# Side-chain replacements in a minibinder for an Actinomycetota acid phosphatase

Target, an acid phosphatase from Actinomycetota: MLRGRARVAARAARRAQAAVTPAVARPAASDCRGAIRPAVVFDIDETLLSNYIGVPGSDPESGSVGQFPGALSGTGTRMPGVSDAYELAKRRGFAIFLITARPAPLPGLRETTLRNLAAAGYTGYAGVALKEDPARSSATYKAAERAAIEARGFTIVANVGDQESDLAGGRAERAFKLPNPFYTG

Starting binder, 70 residues: DDDLKYLKGDPSLRAFLKRILESDELVDSLFSPEGLKKAKEFFAKRYGRPVTDKEAVVIYFIYAYKGITR

Here is the predicted structure of the unmutated complex.
């Protein structure tokens, strides 16, 4: 049942947030030298936004395809727990980067994504990357985006996502995998 | 077309898209008239022919699916 899976997802996100919050609150070892530019990386789908919890037209029985009504209409909802980690990163002045596998070439999708983030209360991020080549593996794409962030002089102190592909390839001092009871991808 | 091969390989995607296309209300909630026009133009250029509203919606979802699941 959608309500039962939504409650499971919300509890799991709060438990995962409890594990992430101390890492975001604590400076990285390189912060002790006073020269680093700390950053946090978040995935969007099933990390900052839920495309299932409270989303009309979502279908958790269809696995990953059930996320598309929320994602494509911009009606994803703020993920409890993880959003507190986002706000803490903001209060600490960390640069916040969002990296999503949503395909950049689809007309209107970037605008819809930015509108949904704003409606969910996510502001003050330093950048949002969408996937330019949908045929590229998400793991390779996301690791390359993190490398580009590092090349700009940032130290990524935390990388938060719900799929192994969000985290594979490293490029962060700590990686945090959130559970996703709706799909694996 | 390679974009459409995902329909053959995923019965859940086929069932989900059929359900969406049977609901004009859901399609209207996903696309503004301008958004649908842009999607039709994008895919018409990609395939070298006009596409209908329903084709644009189906292909948009498949393209999103390909990006996210790859």
């Amino acid at each position: 049942m959608l309500r039962g899976r939504a409650r499971v997802a919300a509890r799991a996100a709060r438990r995962a947030q409890a594990a992430v919050t101390p890492a975001v609150a604590r400076p990285a070892a390189s912060d002790c030298r006073g020269a680093i530019r700390p950053a946090v990386v978040f995935d969007i789908d099933e990390t900052l936004l839920s495309n299932y919890i409270g989303v009309p037209g979502s279908d958790p029985e269809s696995g990953s395809v059930g996320q598309f009504p929320g994602a494509l209409s911009g009606t994803g909802t703020r993920m409890p727990g993880v959003s507190d980690a986002y706000e803490l990163a903001k209060r600490r002045g960390f640069a916040i980067f969002l990296i999503t596998a949503r395909p950049a070439p689809l007309p209107g999708l970037r605008e819809t994504t930015l509108r949904n983030l704003a409606a969910a209360g996510y502001t003050g991020y330093a950048g949002v990357a969408l996937k330019e080549d949908p045929a590229r593996s998400s793991a390779t794409y996301k690791a390359a985006e993190r490398a580009a962030i590092e090349a700009r002089g940032f130290t990524i102190v935390a990388n938060v996502g719900d799929q192994e592909s969000d985290l594979a390839g490293g490029r962060a001092e700590r990686a945090f995998k959130l559970p996703n009871p709706f799909y694996t991808g | 077309d390679d974009d459409l091969k995902y329909l053959k390989g995923d019965p859940s995607l086929r069932a989900f898209l059929k359900r969406i296309l049977e609901s004009d209300e859901l399609v209207d909630s996903l696309f503004s008239p301008e958004g649908l026009k842009k999607a039709k133009e994008f895919f018409a250029k990609r395939y070298g022919r006009p596409v209908t509203d329903k084709e644009a919606v189906v292909i948009y979802f498949i393209y999103a699916y390909k990006g996210i699941t790859r």

The site had a helical side and a loop side. On the helical side, the target's V65, F68, P69 and L72 formed a nonpolar face, met by the binder's L13, F16, L30, F61, Y65 and I68. On the other, a proline-rich target loop running from A101 to G108 met the binder's F42, Y60 and Y63, while a second loop, around K131 and P134 to S137, received the end of binder helix 5 and the terminal R70.

Every structure and binding outcome here was computed, and none was measured. Each candidate was made from the incumbent, the best design up to that point, and compared with it. All replacements were in the binder.

## Helix 5, the tail and the target's loops

Following R70E, the target was predicted to be bound less well than by the incumbent. The binder's R70 had donated a hydrogen bond to the backbone of the target's A135 and rested against A135 and S137. The candidate could not be placed with confidence, so its contacts were unknown. Glutamate reverses the charge and cannot donate to a backbone carbonyl, which may explain the loss. The starting design remained the incumbent.

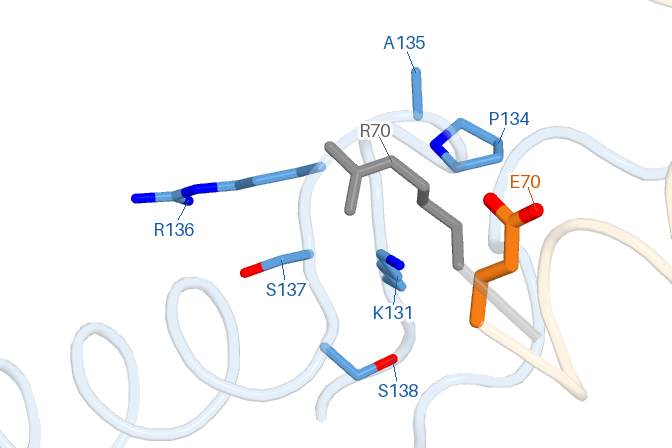
R70E beside the target's K131 and P134 to S138, with the old side chain in gray, the new one in orange and target residues in blue. Dashes in these pictures mark polar contacts in a single prediction; the text goes by what most predictions agree on, which may be fewer bonds.

On a quick pass, F42R+G67P seemed to hurt predicted binding badly, and it was dropped. The binder's F42 had lain against the target's P105 and P107, and the backbone of its G67 had hydrogen-bonded to the target's K131. No reliable pose emerged. Arginine would put a charge where an aromatic ring had covered prolines, and proline could distort the end of helix 5, but the blame could not be divided between them.

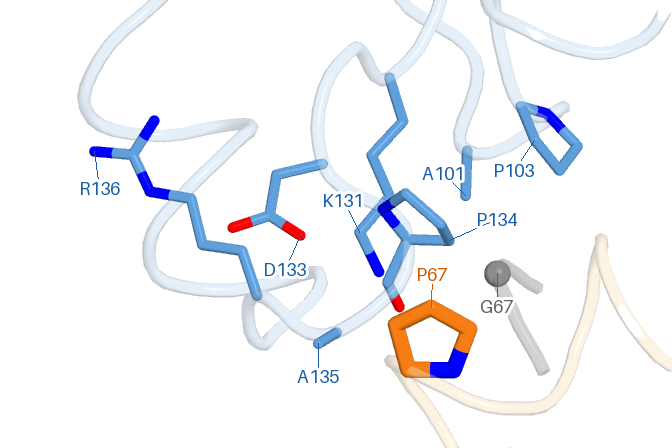
G67P, laid onto the earlier design's pose, near the target's A101, P103, K131 and P134.

What happened to predicted binding with Y60W+Y63F was that it fell sharply. The binder's Y60 had contacted the target's L72, L106 and P107 and hydrogen-bonded to the P107 backbone, while its Y63 sat among the target's P103, P105, L106 and P134. The pair removed both hydroxyls and enlarged the ring at position 60. With the pose uncertain and the replacements made together, neither could be singled out, and neither was kept.

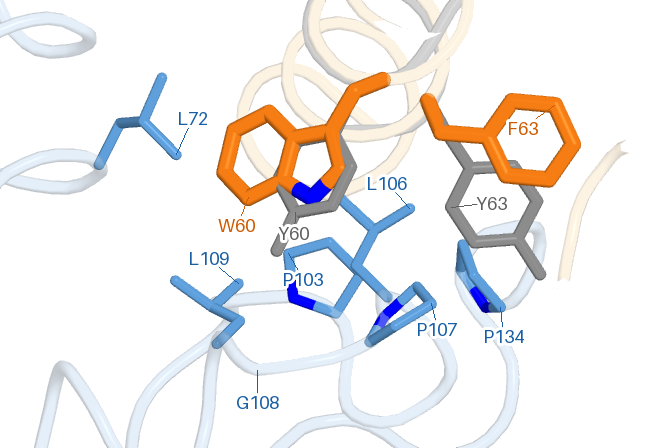
Y60W+Y63F with the target's L72, P103, L106, P107 and P134.

The G67E variant was built from the same incumbent and was modelled as by far the weaker binder. The binder's glycine had offered only its backbone to the target's K131, and the variant had no dependable placement. A long, charged side chain may have been too much for the space between the target's two loops, even with a lysine nearby.

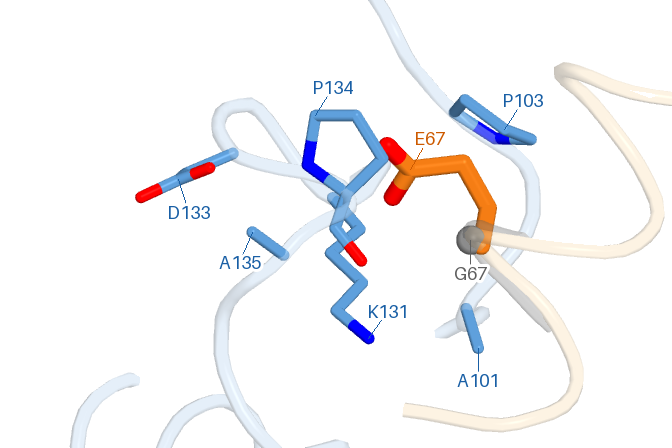
G67E, laid onto the earlier design's pose, with the target's A101, P103, K131, D133 and P134.

Adding Y60I to the binder was expected to make binding much weaker, and it too was discarded. Isoleucine is hydrophobic, but it lacks tyrosine's reach, flat ring and hydroxyl. It could not have reproduced the side-chain hydrogen bond to the target's P107 and might not have spanned L72 and L106. This remained an inference, since the complex was not confidently modelled.

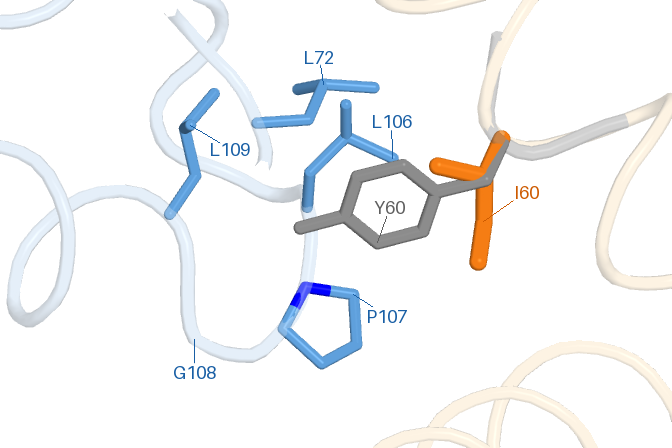
Y60I, laid onto the earlier design's pose, near the target's L72, L106 and P107.

The status of G67S was predicted affinity improved over the incumbent. The binder's S67 kept the backbone hydrogen bond to the target's K131, added one to the A101 backbone, and fitted against P103 and P134. The binder's A64 also came into contact with the target's P103. Serine was apparently small enough for a space that had not suited glutamate, while supplying a hydroxyl that glycine lacked. This candidate became the incumbent.

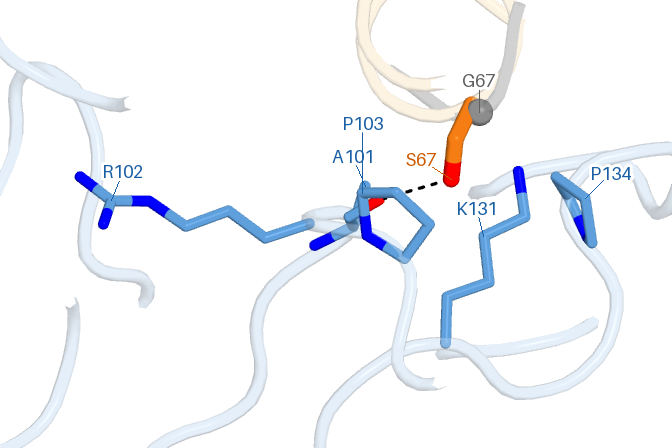
G67S among the target's A101, R102, P103, K131 and P134.

Following I68M+R70N, the target was predicted to be bound better than by the incumbent. In that incumbent, the binder's I68 had touched only the target's R102, whereas the longer, more flexible methionine also reached D45 and F68. The binder's R70 had by then merely leaned on the target's A135 and R136. Its successor, N70, hydrogen-bonded to the backbones of P134, A135 and R136, and its own backbone paired with that of S138.

A short amide that both donates and accepts hydrogen bonds is a natural partner for exposed loop backbone, but either replacement could have supplied the gain. The binder's L26 also picked up the target's P56. Both replacements were carried forward alongside G67S.

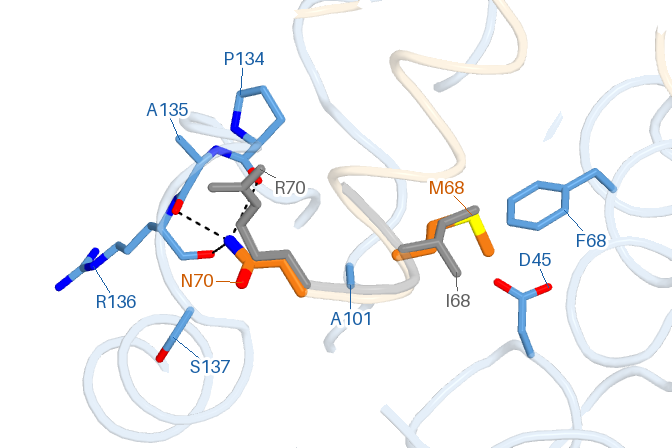
I68M+R70N with the target's D45, F68, A101 and P134 to S137.

## Around the target's L72

A quick look at F61L suggested that it helped predicted binding. In the incumbent, the binder's F61 had contacted only the target's L72, while leucine met both F68 and L72. Elsewhere, the binder's S12 gained the target's S62 and V65, and its M68 gained Q67, although its L26 lost P56 and its L30 lost S73. The smaller, still nonpolar side chain may have let the binder settle more snugly against the helical face. The candidate took over as incumbent.

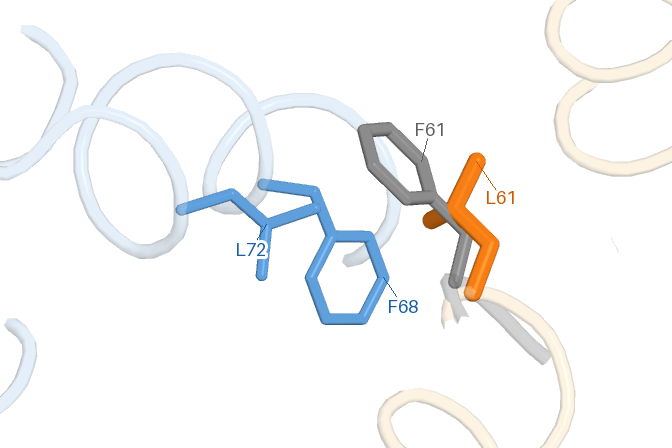
F61L against the target's F68 and L72.

With Y60W alone, predicted binding went down steeply, and the incumbent stood. Tryptophan kept the target's L72 and L106 and reached L109, but gave up both the contact with P107 and the hydrogen bond to its backbone. The binder's F16 gained the target's F68, and its S12 lost V65. Together with Y60I, this suggested that position 60 needed tyrosine's shape and hydroxyl more than it needed hydrophobic bulk. It also meant that the earlier Y60W+Y63F result said little about Y63F.

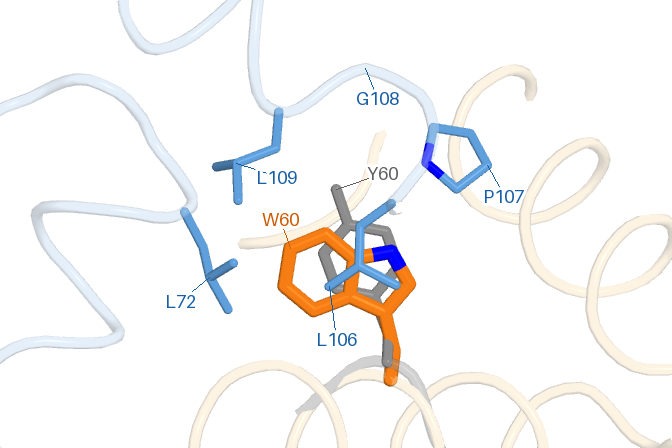
Y60W near the target's L72, L106, P107 and L109.

## Binder helices 2 to 4

The R19K variant, built from the incumbent, was computed to be the weaker binder and was set aside. Neither arginine nor lysine at this helix 2 position made a lasting contact with the target, and the positive charge was conserved. The binder's S12 lost the target's V65, but the contacts did not otherwise explain the result.

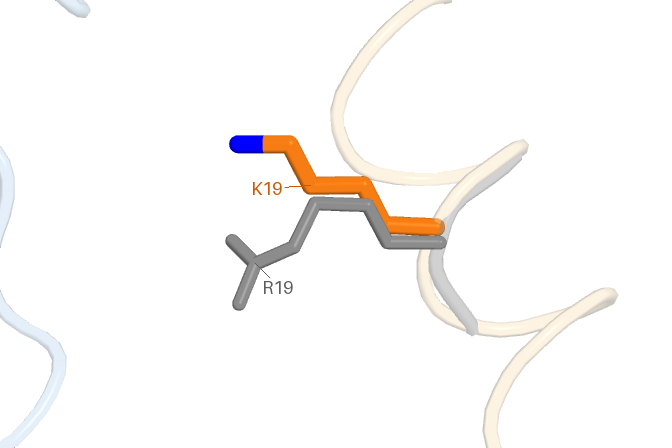
R19K, with no target residue close enough to be drawn.

Adding K38R was expected to weaken binding greatly. The binder's K38, in helix 4, had only grazed the target's P107. Arginine lay against that proline and formed a salt bridge with the target's E111. However, the binder's S12 lost the target's S62, its L13 lost V65, and its Y60 lost L72. The new charge pair may have drawn the binder away from the helical face, costing more than it returned. Lysine stayed.

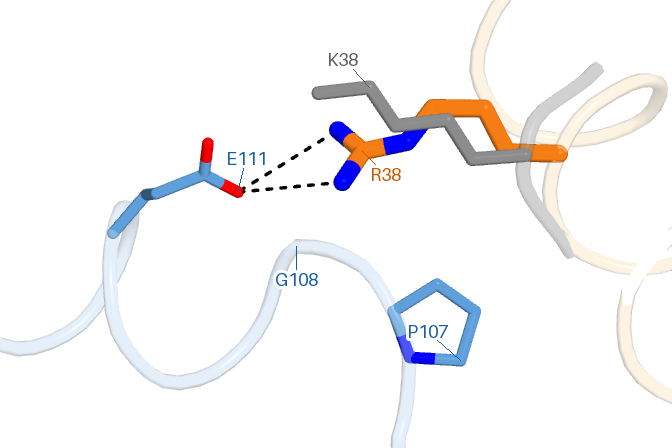
K38R near the target's P107, G108 and E111.

For S12E, the status was predicted affinity diminished versus the incumbent. The binder's S12 had touched the target's S62 and V65, and glutamate kept only S62. A carboxylate is a poor neighbor for valine, and the target's nearby E61 might have repelled it. The replacement was not adopted.

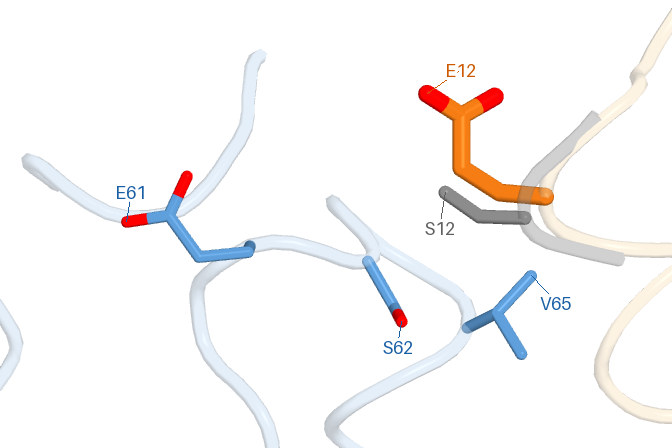
S12E beside the target's E61, S62 and V65.

Following L30Y, the target was expected to be held less tightly than by the incumbent. The binder's L30, in helix 3, had contacted the target's P69, and tyrosine extended this to L72 and S73. The binder's F16 also gained the target's F68, but its S12 lost V65 and its Y60 no longer nestled against P107. The larger ring may have won local contact by disturbing the fit elsewhere, and leucine was retained.

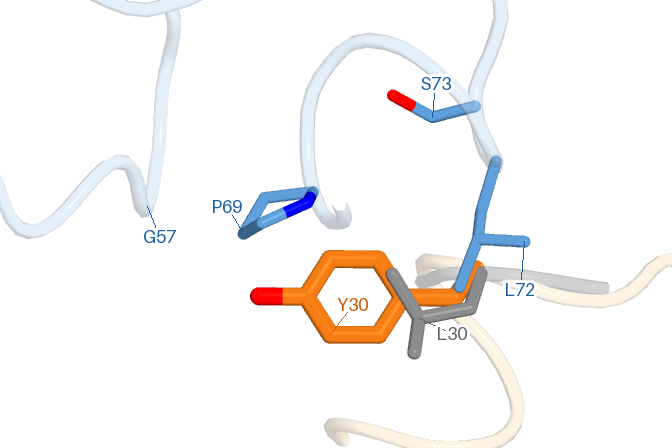
L30Y with the target's G57, P69, L72 and S73.

## Helix 5 along the target's helical face and P107

At a glance, D2E+Y60W appeared to hurt predicted binding severely. Binder position 2, in helix 1, had no persistent target contact with either acid. W60 again exchanged the target's P107 and its hydrogen bond for L109. The binder's F16 and F31 gained the target's F68 and L72 respectively, while its S12 lost V65 and its N70 lost the bond to P134. Y60W alone had produced a large drop, so D2E was not needed to explain this one. The incumbent was unchanged.

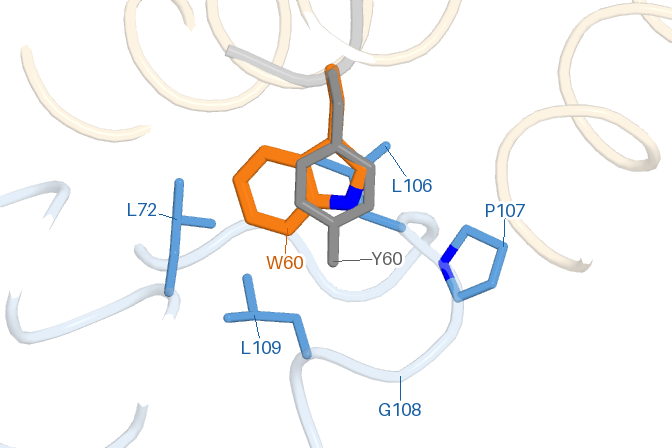
Y60W, from D2E+Y60W, beside the target's L72, L106, P107 and L109.

With Y65H, predicted binding stayed roughly where it was. The binder's Y65 had covered the target's V65 and F68, and the smaller histidine ring kept only F68. The binder's F31 gained the target's L72, while its S12 lost V65. A ring against F68 may have been enough at this position. Since the candidate offered no clear advantage, tyrosine remained.

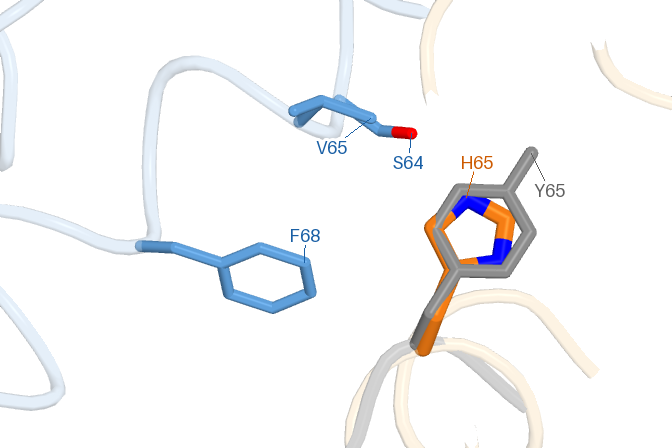
Y65H next to the target's S64, V65 and F68.

The G35T+Y60W variant was built from the incumbent and came out as much the weaker predicted binder. The binder's G35, in helix 4, had made no regular contact, and threonine just brushed the target's P107 and G108. W60 once more reached L109 at the expense of P107. The binder's F16 and F31 again gained the target's F68 and L72, but its Y63 lost P103, P105 and P134. Threonine did not rescue the tryptophan, though its own effect was not isolated, and both were discarded.

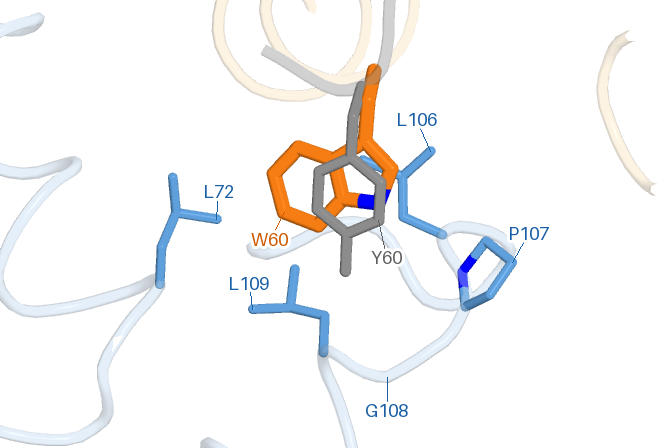
Y60W, from G35T+Y60W, with the target's L72, L106, P107 and L109.

Adding L61R was predicted to make binding far weaker. Leucine had filled the space against the target's F68 and L72, whereas arginine lost F68 and scarcely reached L72. The binder's A64 gained the target's L72, but its L30 lost P69, its Y65 lost V65, and its M68 lost Q67. A charged group probably could not be accommodated on a patch where both phenylalanine and leucine had sat. L61 was kept.

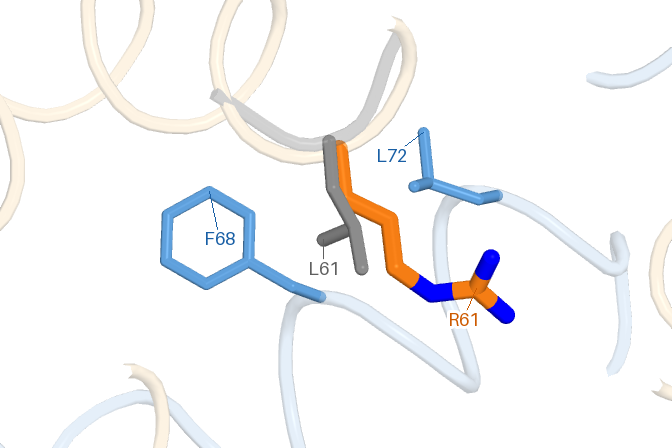
L61R near the target's F68 and L72.

## The whole interface

The best design overall carried F61L+G67S+I68M+N at position 70 in place of arginine (R70N). It was predicted to bind far better than the starting design, with a confidently modelled interface.

Final binder: DDDLKYLKGDPSLRAFLKRILESDELVDSLFSPEGLKKAKEFFAKRYGRPVTDKEAVVIYLIYAYKSMTN

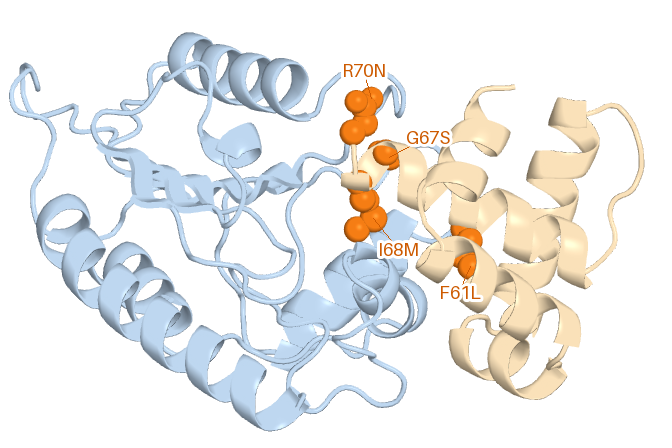
The whole final complex, with the target in pale blue, the binder in pale orange and the side chains that differ from the start as orange spheres.

The predictions favored an interface centered on binder helix 5. Tyrosine was preferred at position 60, where it spanned the target's L72, L106 and P107 and hydrogen-bonded to the P107 backbone. The binder's F42 and Y63 covered the neighboring prolines, although neither was varied alone. Against the target's helical face, the models favored leucine at binder positions 61 and 30 and serine over glutamate at 12, with L13 and F16 covering the target's V65. Either tyrosine or histidine served at binder position 65.

At the target's loops, the predictions favored small polar side chains able to reach the backbone: serine at binder position 67, and asparagine at 70 in combination with methionine at 68. They argued against tryptophan or isoleucine at 60, arginine at 61, glutamate at 12, 67 or 70, and lysine in place of R19. They also disfavored arginine at 38 and tyrosine at 30, whose added local contacts came with losses around Y60 and on the target's V65.